The starting design is an 81-residue minibinder of three helices, modelled against the SsrA-binding protein from Bacillota. All structures and changes in binding described here are computed predictions, with no laboratory measurement behind them.

Target sequence: MKIVTVNKSASFEYFIEEKFEAGIVLEGAEVKSLRLGKASLSESFCLVERGEVFLKNMHIALYDKSGAFSTRDSRKDRKLLLHRQEIAKIAGKVNRSGYTLVPLKVYFKDALVKVEIALCRGKHTYDKKRSLAERDAKRAADREAKEYMQ

Starting design: PTPAEQRAHKRYGDTQVRKVVRYVRLFVNGQSTARDADAAAAFLLIRAERQMRRMGMSRREIRKLRRFVERQRKRLRAFYQ

Predicted complex (target, then binder):
């Protein structure tokens, strides 16, 4: 196993409850960048969309054939490859239980790129003042979205 | 712009706003952190501004979306900075 990058902040923010090893759909240029360690999980996260798991906001530096930095989207969404049973478990927990899905590390396992992801819960104790502030943020976003769309 | 272009521009902006509202909802529902929601919104804005320029949308339209997104980002940052 050869580690490419680690999500350093995950252990500060979360209790990690269950880990999964996922494959990831990548272009050949992205695999080359990962071999050079040119990637970051900073500010990345996972979502379940349309029955699939996507790794969002992971940075991979992209090069074209000339060796110059590409203007392509270095933080595009990338599909993760998991067993169907794993996806169903993750979706069930994320939708109802206050779990979040975070990437922990990216590594090579033999010739294949793998991503370790985790079901996590926040480390913070319940706080009524914070909970009210969260609801206020949602209400403000909804109101301002309405105003935008008028 | 033609009326058809105006409708497409409005649809595009509204779609981006709905995505950002979804990021806020995921945070509030405990499905993501405020940091992750803020990052998703920042990234969305960069992509959206590029696309809006390609579509010929006005500076005013781009600033309108940017203002909305940055307000949400400011609120999200209050939870983790």
């Amino acid at each position: 196993m050869k580690i490419v990058t680690v999500n350093k902040s995950a252990s500060f923010e979360y209790f990690i409850e269950e880990k999964f090893e996922a494959g990831i759909v990548l272009e050949g240029a992205e695999v080359k960048s990962l071999r050079l360690g040119k990637a970051s999980l900073s500010e990345s996260f996972c979502l379940v969309e349309r029955g699939e798991v996507f790794l969002k906001n992971m940075h991979i530096a992209l090069y074209d054939k000339s060796g110059a930095f590409s203007t392509r989207d270095s933080r595009k969404d990338r599909k993760l490859l998991l067993h169907r049973q794993e996806i169903a478990k993750i979706a069930g927990k994320v939708n109802r239980s206050g779990y979040t899905l975070v990437p922990l590390k990216v590594y090579f396992k033999d010739a294949l790129v793998k991503v370790e992801i985790a079901l996590c819960r926040g480390k913070h104790t319940y706080d009524k003042k914070r909970s009210l502030a969260e609801r206020d943020a949602k209400r403000a976003a909804d109101r301002e979205a309405k105003e935008y769309m008028q | 712009p033609t009326p058809a272009e105006q409708r497409a521009h409005k649809r595009y902006g509204d779609t981006q706003v709905r995505k950002v509202v979804r990021y806020v909802r995921l945070f509030v529902n405990g499905q993501s952190t405020a940091r992750d929601a803020d990052a998703a919104a920042a990234f969305l804005l960069i992509r959206a501004e590029r696309q809006m320029r390609r579509m010929g949308m006005s500076r005013r339209e781009i600033r309108k979306l940017r203002r909305f997104v940055e307000r949400q980002r400011k609120r999200l940052r209050a939870f983790y900075q």

Binder helices 1 and 3 lie along the target's C-terminal helix, from R130 to M149. Binder V17, V24, L65, F68 and F79 provide nonpolar contacts along this stretch, while binder Q72 and R75 make polar contacts with target E144. The loop after helix 1, together with helix 2, meets a second surface that includes target E43, F45 and T100. Each mutant is made from, and compared with, the reference, meaning the best design up to that point. Edited positions always belong to the binder.

With L to Y at position 65 and Q to I at position 72, predicted binding comes out weaker than for the reference. In the reference, these helix 3 residues both touch the target helix: L65 rests against target Y148, and Q72 contacts target A141 and hydrogen-bonds to E144. The mutant cannot be placed reliably on the target. Extra bulk at 65 or the loss of a hydrogen-bonding group at 72 could be responsible, and neither edit is kept.

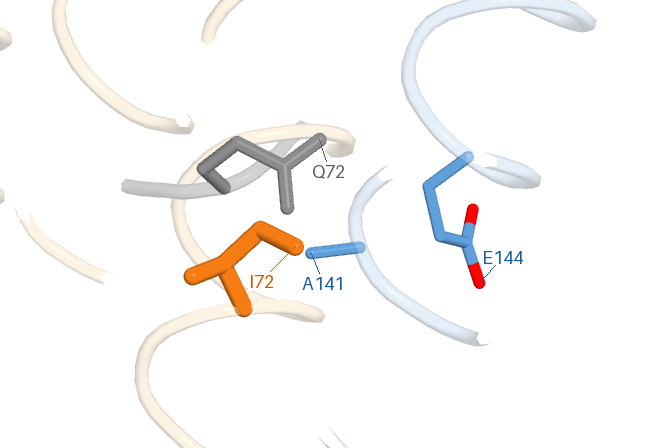
Q to I at position 72 near target A141 and E144, with the old side chain gray, the new one orange and target residues blue, as in all close-ups. Each close-up shows one of several predicted models, with close polar atoms joined by dashes; the discussion ignores those that don't recur across predictions.

The binder bearing A to L at position 39 is predicted to stick to the target about as well as the reference. Both side chains contact target E43 from helix 2, and a larger hydrocarbon presumably has little to offer this charged neighbour. A salt bridge appears elsewhere, between binder R47 and target D77, without evident benefit. The reference is unchanged.

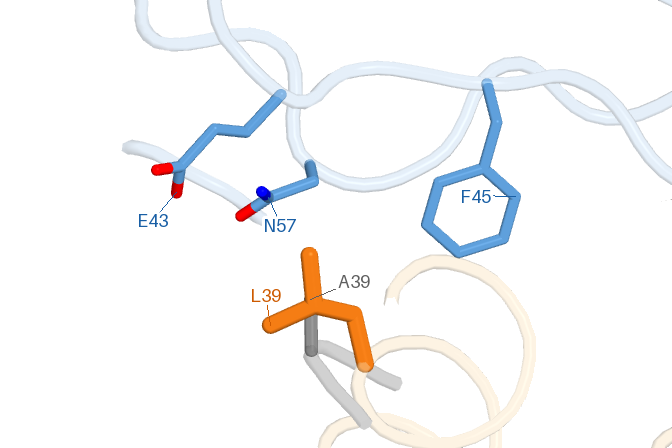
A to L at position 39, with target E43, F45 and N57.

L to W at position 65 and R to Q at position 75 on the binder: computed binding is down against the reference. The original leucine touches target Y148, and the arginine lies across target A137 and A140 while pairing with E144. The mutant has no dependable bound arrangement. Tryptophan may crowd its site, and neutral glutamine cannot form the salt bridge, but the two effects are not separated. Both edits are dropped.

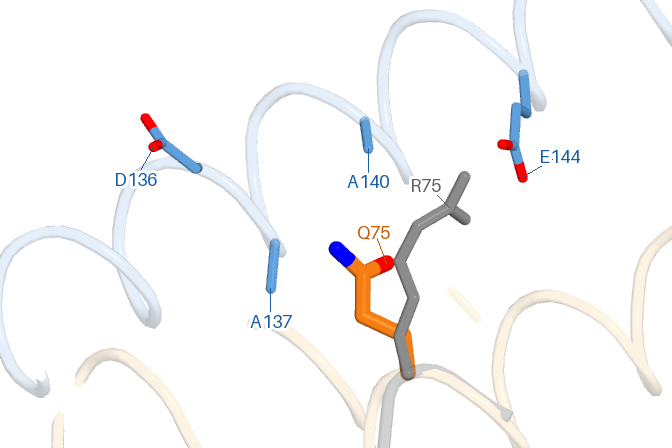
R to Q at position 75, with target D136, A137, A140 and E144.

The mutant with S to I at position 32 outperforms the reference in predicted binding. Serine in this loop only grazes target T100, whereas isoleucine settles against target F45. A branched hydrocarbon is well suited to covering an aromatic ring, which probably accounts for the gain. Further contacts form between binder D36, F43 and F79 and target E43, N57 and A137, respectively. This mutant becomes the reference.

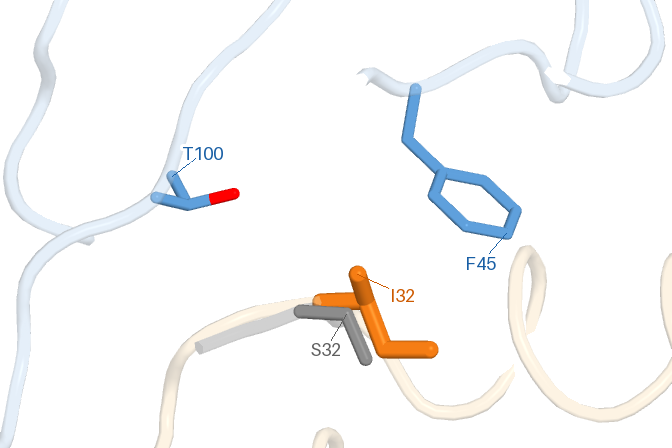
S to I at position 32, with target F45 and T100.

With R to G at position 22 and K to R at position 64, modelled binding comes out about equal to that of the reference. Glycine in helix 1 gives up a salt bridge to target E49 and a hydrogen bond to the backbone of target V48. In helix 3, arginine reproduces the lysine's packing and backbone hydrogen bond at target Y148. Either the contacts of binder R22 are dispensable or the second edit offsets their loss. Neither edit is retained.

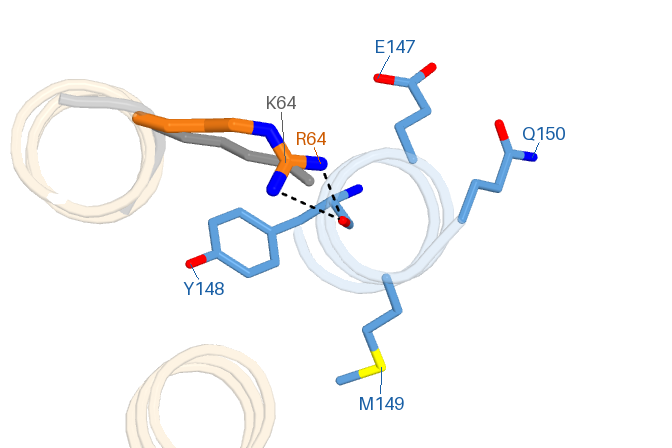
K to R at position 64, with target E147, Y148, M149 and Q150.

The binder bearing F to T at position 43 is expected to hold the target about as well as the reference. The helix 2 phenylalanine leans on target N57 and R75; threonine still reaches target R75 and hydrogen-bonds to N57. The polar interaction may make up for the smaller packing surface. The reference keeps its phenylalanine.

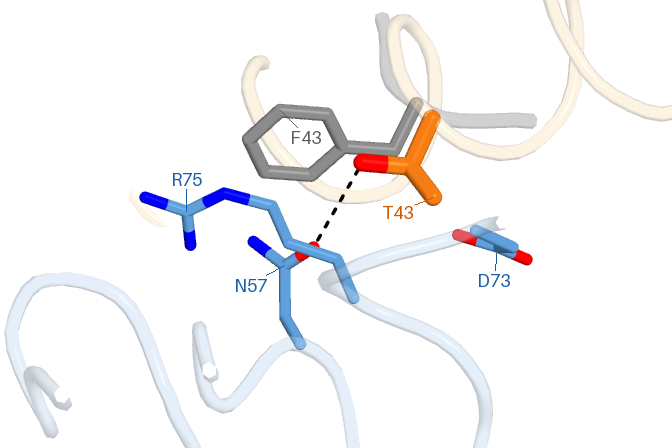
F to T at position 43, with target N57, D73 and R75.

V to K at position 24 on the binder: predicted binding is sharply down against the reference. Valine in helix 1 sits against A141 of the target helix, and with lysine no trustworthy complex emerges. A small target alanine lets helices approach closely, so a long, charged side chain probably finds too little room or solvent there. The edit is discarded.

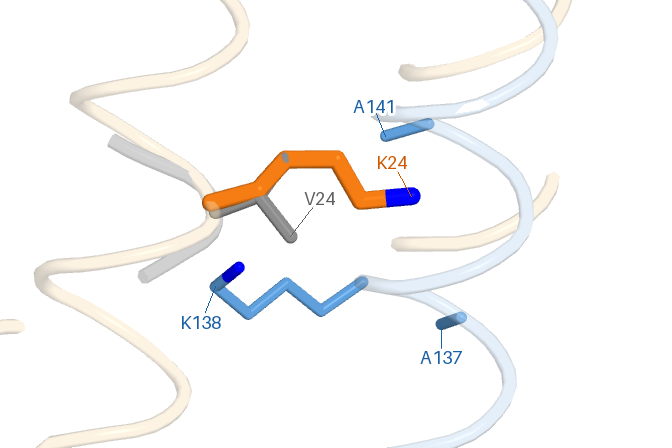
V to K at position 24, with target A137, K138 and A141.

The mutant with N to Y at position 29 and A to S at position 39 parallels the reference in computed binding. At the end of helix 1, asparagine only brushes target S97 and G98, and tyrosine stays just as peripheral while also skimming K138. Serine at 39 keeps the contact with target E43 and adds hydrogen bonds to E43 and N57, which may merely replace bonds to water. Neither edit is carried forward.

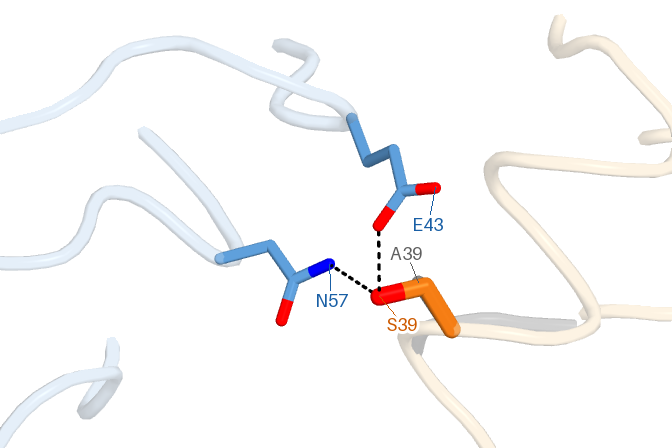
A to S at position 39, with target E43 and N57.

With D to Q at position 36, predicted binding comes out stronger than for the reference. Both residues lie against target E43 and F45 from helix 2, but glutamine also hydrogen-bonds to the backbone of target S44. Its longer side chain carries an amide donor that aspartate lacks, and it removes a negative charge beside target E43; either feature may contribute. The edit joins I32 in the new reference.

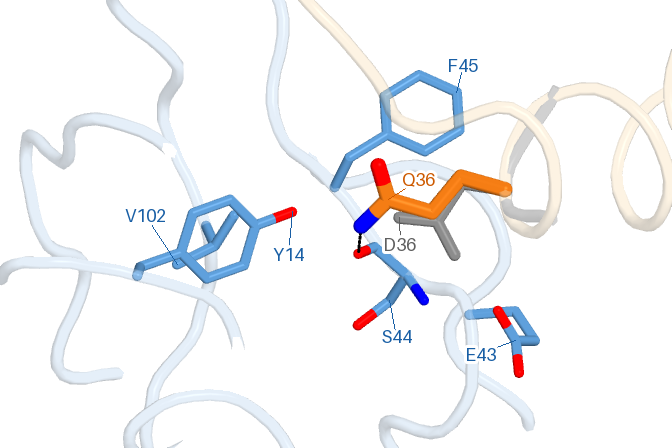
D to Q at position 36, with target Y14, E43, S44, F45 and V102.

The binder bearing F to R at position 43 is predicted to stick less well than the reference. Arginine keeps the phenylalanine's contact with target R75 but loses that with N57, and binder A39 and R50 part from target E43 and R72. New contacts from binder Y23 to target L47 and K56 evidently do not compensate. A positive charge beside target R75 is a plausible liability, since neutral threonine is tolerated here. The edit is not kept.

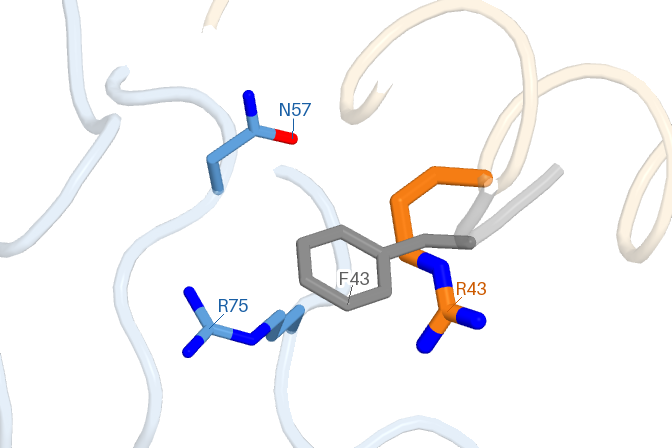
F to R at position 43, with target N57 and R75.

R to Y at position 35 on the binder: modelled binding is down against the reference. Either residue contacts target E43 from the beginning of helix 2, although in the mutant binder A39 no longer does. Arginine may suit this acidic neighbourhood better than a neutral ring, even without a salt bridge in the current reference. It stays in place.

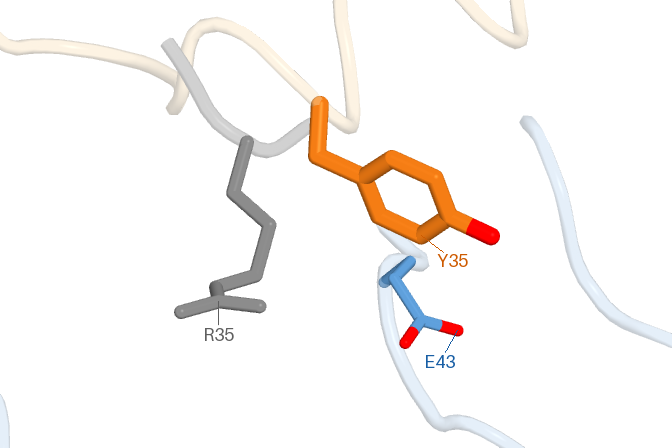
R to Y at position 35, with target E43.

The mutant with Q to R at position 36 underperforms the reference in predicted binding. Arginine preserves the packing against target E43 and F45 and the hydrogen bond to the S44 backbone, and it adds a salt bridge to target E13. The contacts therefore do not explain the decline, and they show that an extra charge pair need not improve a prediction. Glutamine is retained.

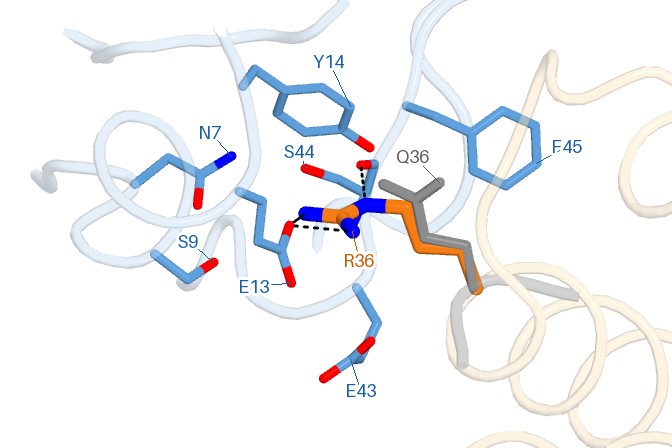
Q to R at position 36, with target N7, S9, E13, Y14, E43, S44 and F45.

With V to W at position 17 and Q to R at position 72, computed binding comes out far weaker than for the reference. Valine nestles among target A145, Y148 and M149; tryptophan hydrogen-bonds to Y148 but loses M149. Arginine replaces the glutamine's hydrogen bond to target E144 with a salt bridge and also engages A140. Meanwhile binder K10, V24 and L65 lose their contacts with target M149, A141 and Y148. This suggests that one or both larger residues push the helices out of their close fit. Both edits are dropped.

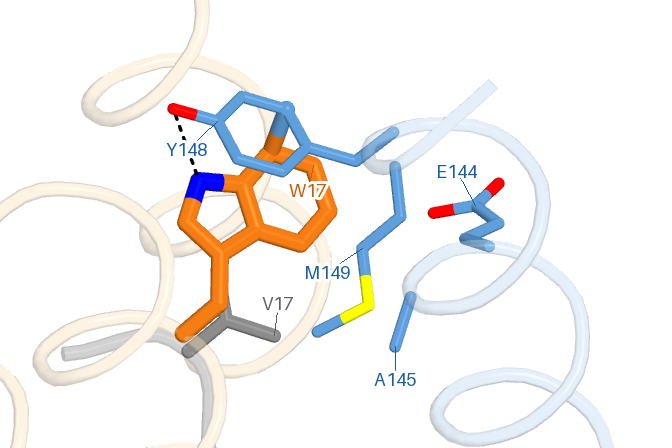
V to W at position 17, with target E144, A145, Y148 and M149.

The binder bearing D to P at position 14 and F to L at position 43 is expected to hold the target less well than the reference. Proline keeps the aspartate's contact with target M149 and adds Y148, while leucine touches target N57 and R75 as phenylalanine does. However, binder K10 loses its hydrogen bond to the target M149 backbone, and binder A39 leaves target E43. Proline, lacking a backbone NH, may distort helix 1, though a cost from leucine cannot be excluded. The reference stands.

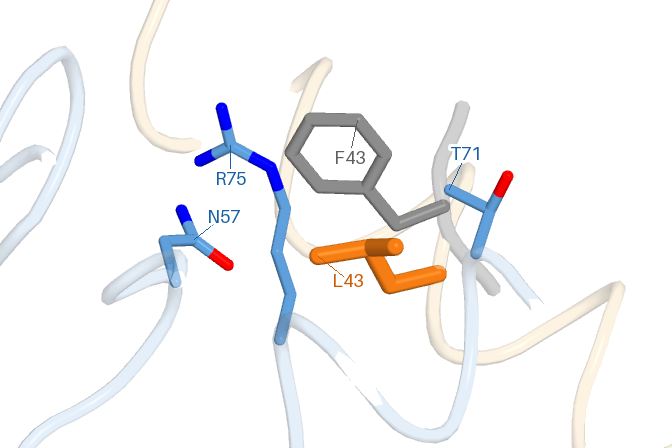
F to L at position 43, with target N57, T71 and R75.

Y to L at position 23 and A to S at position 40 on the binder: predicted binding is up against the reference. The helix 1 tyrosine has only a marginal contact with target F45, and leucine has no lasting contact with the target. In helix 2, serine exchanges the alanine's packing against target F45 for a hydrogen bond to N57. The gain could come from that bond, from leucine's preference for helices, or from both. The pair is carried into the new reference.

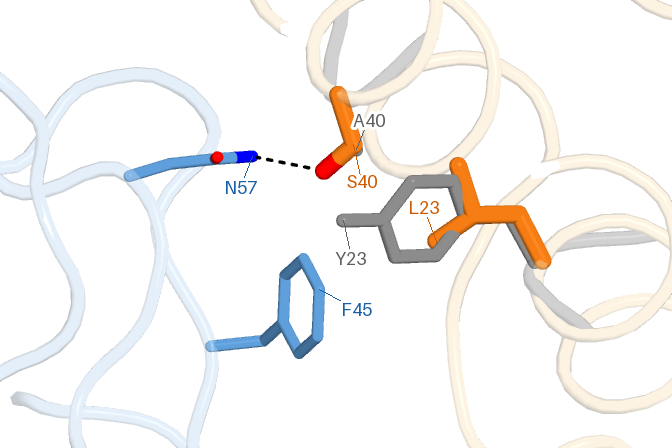
A to S at position 40 and Y to L at position 23, with target F45 and N57.

The mutant with R to E at position 22 and F to T at position 43 underperforms the reference in modelled binding. Glutamate loses the arginine's salt bridge to target E49 and finds no stable partner. Threonine again touches target R75 and hydrogen-bonds to N57, but binder S40 now loses its own bond to N57. Glycine at 22 and threonine at 43 are each tolerated in earlier mutants, so repulsion from target E49 or competition for N57 may be the cause. Neither edit is kept.

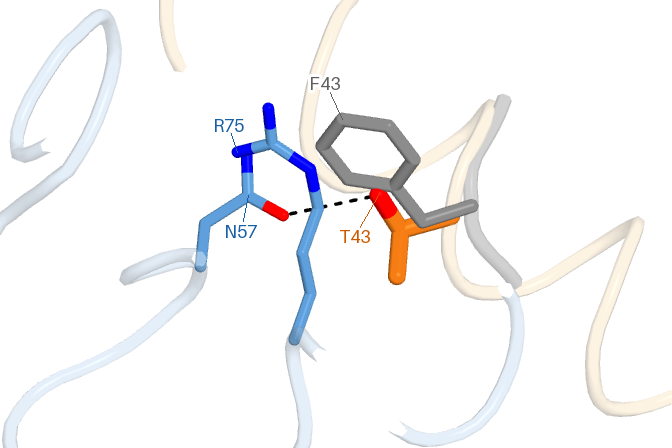
F to T at position 43, with target N57 and R75.

With I to L at position 32, predicted binding comes out weaker than for the reference. Both isomers rest against target F45, so the contacts offer no clear explanation. Isoleucine branches closer to the backbone, which may fit the ring or restrain the loop better. It is retained.

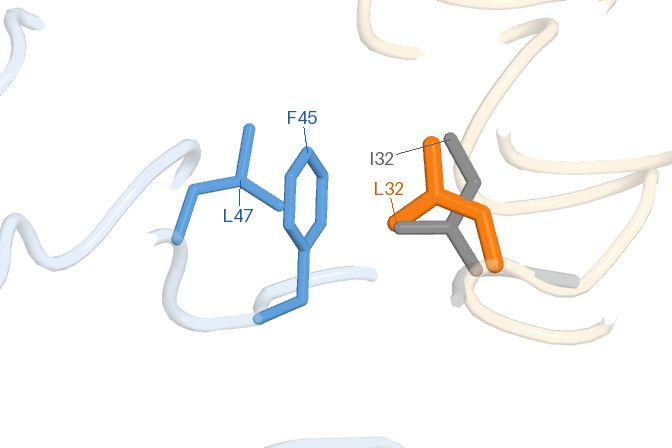
I to L at position 32, with target F45 and L47.

The best design overall carries Y to L at position 23, S to I at position 32, D to Q at position 36 and A to S at position 40. Its predicted binding is far better than that of the starting design, and its interface is modelled with confidence.

Final design: PTPAEQRAHKRYGDTQVRKVVRLVRLFVNGQITARQADASAAFLLIRAERQMRRMGMSRREIRKLRRFVERQRKRLRAFYQ

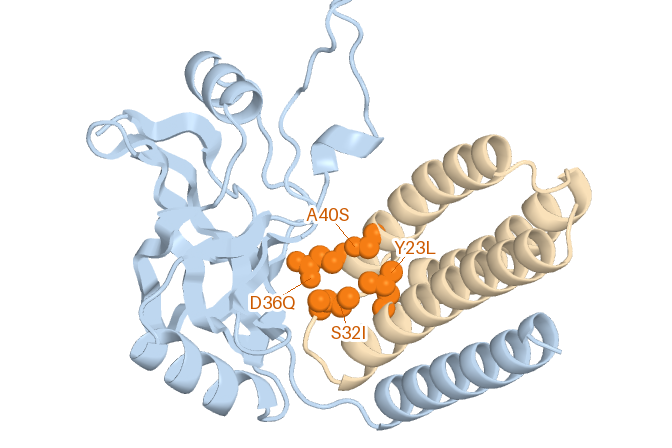
The whole final complex, with the target pale blue, the binder pale orange and the side chains that differ from the start as orange spheres.

Along the target's C-terminal helix, the predictions favor preserving a close fit. Compact nonpolar residues at binder positions 17 and 24 face target A145 and A141, binder L65 meets target Y148, and binder Q72 and R75 supply polar partners for target E144. Binder F68 and F79 extend this surface but are untested. Lysine at 24 is strongly disfavored. Large aromatics at 17 or 65 and proline at 14 also warrant caution, although each appears only alongside another edit.

On the surface around target E43, F45 and N57, the predictions favor isoleucine at binder position 32 to cover F45, arginine at 35 beside E43, and a neutral glutamine at 36 that reaches the target S44 backbone. They also favor serine at 40, bonded to target N57, in combination with leucine at 23. Position 43 is best left as phenylalanine, since threonine matches it only in a design without S40. Arginine at 36 or 43, tyrosine at 35 and leucine at 32 each lower predicted binding, and an acidic residue at 22, near target E49, may do so too.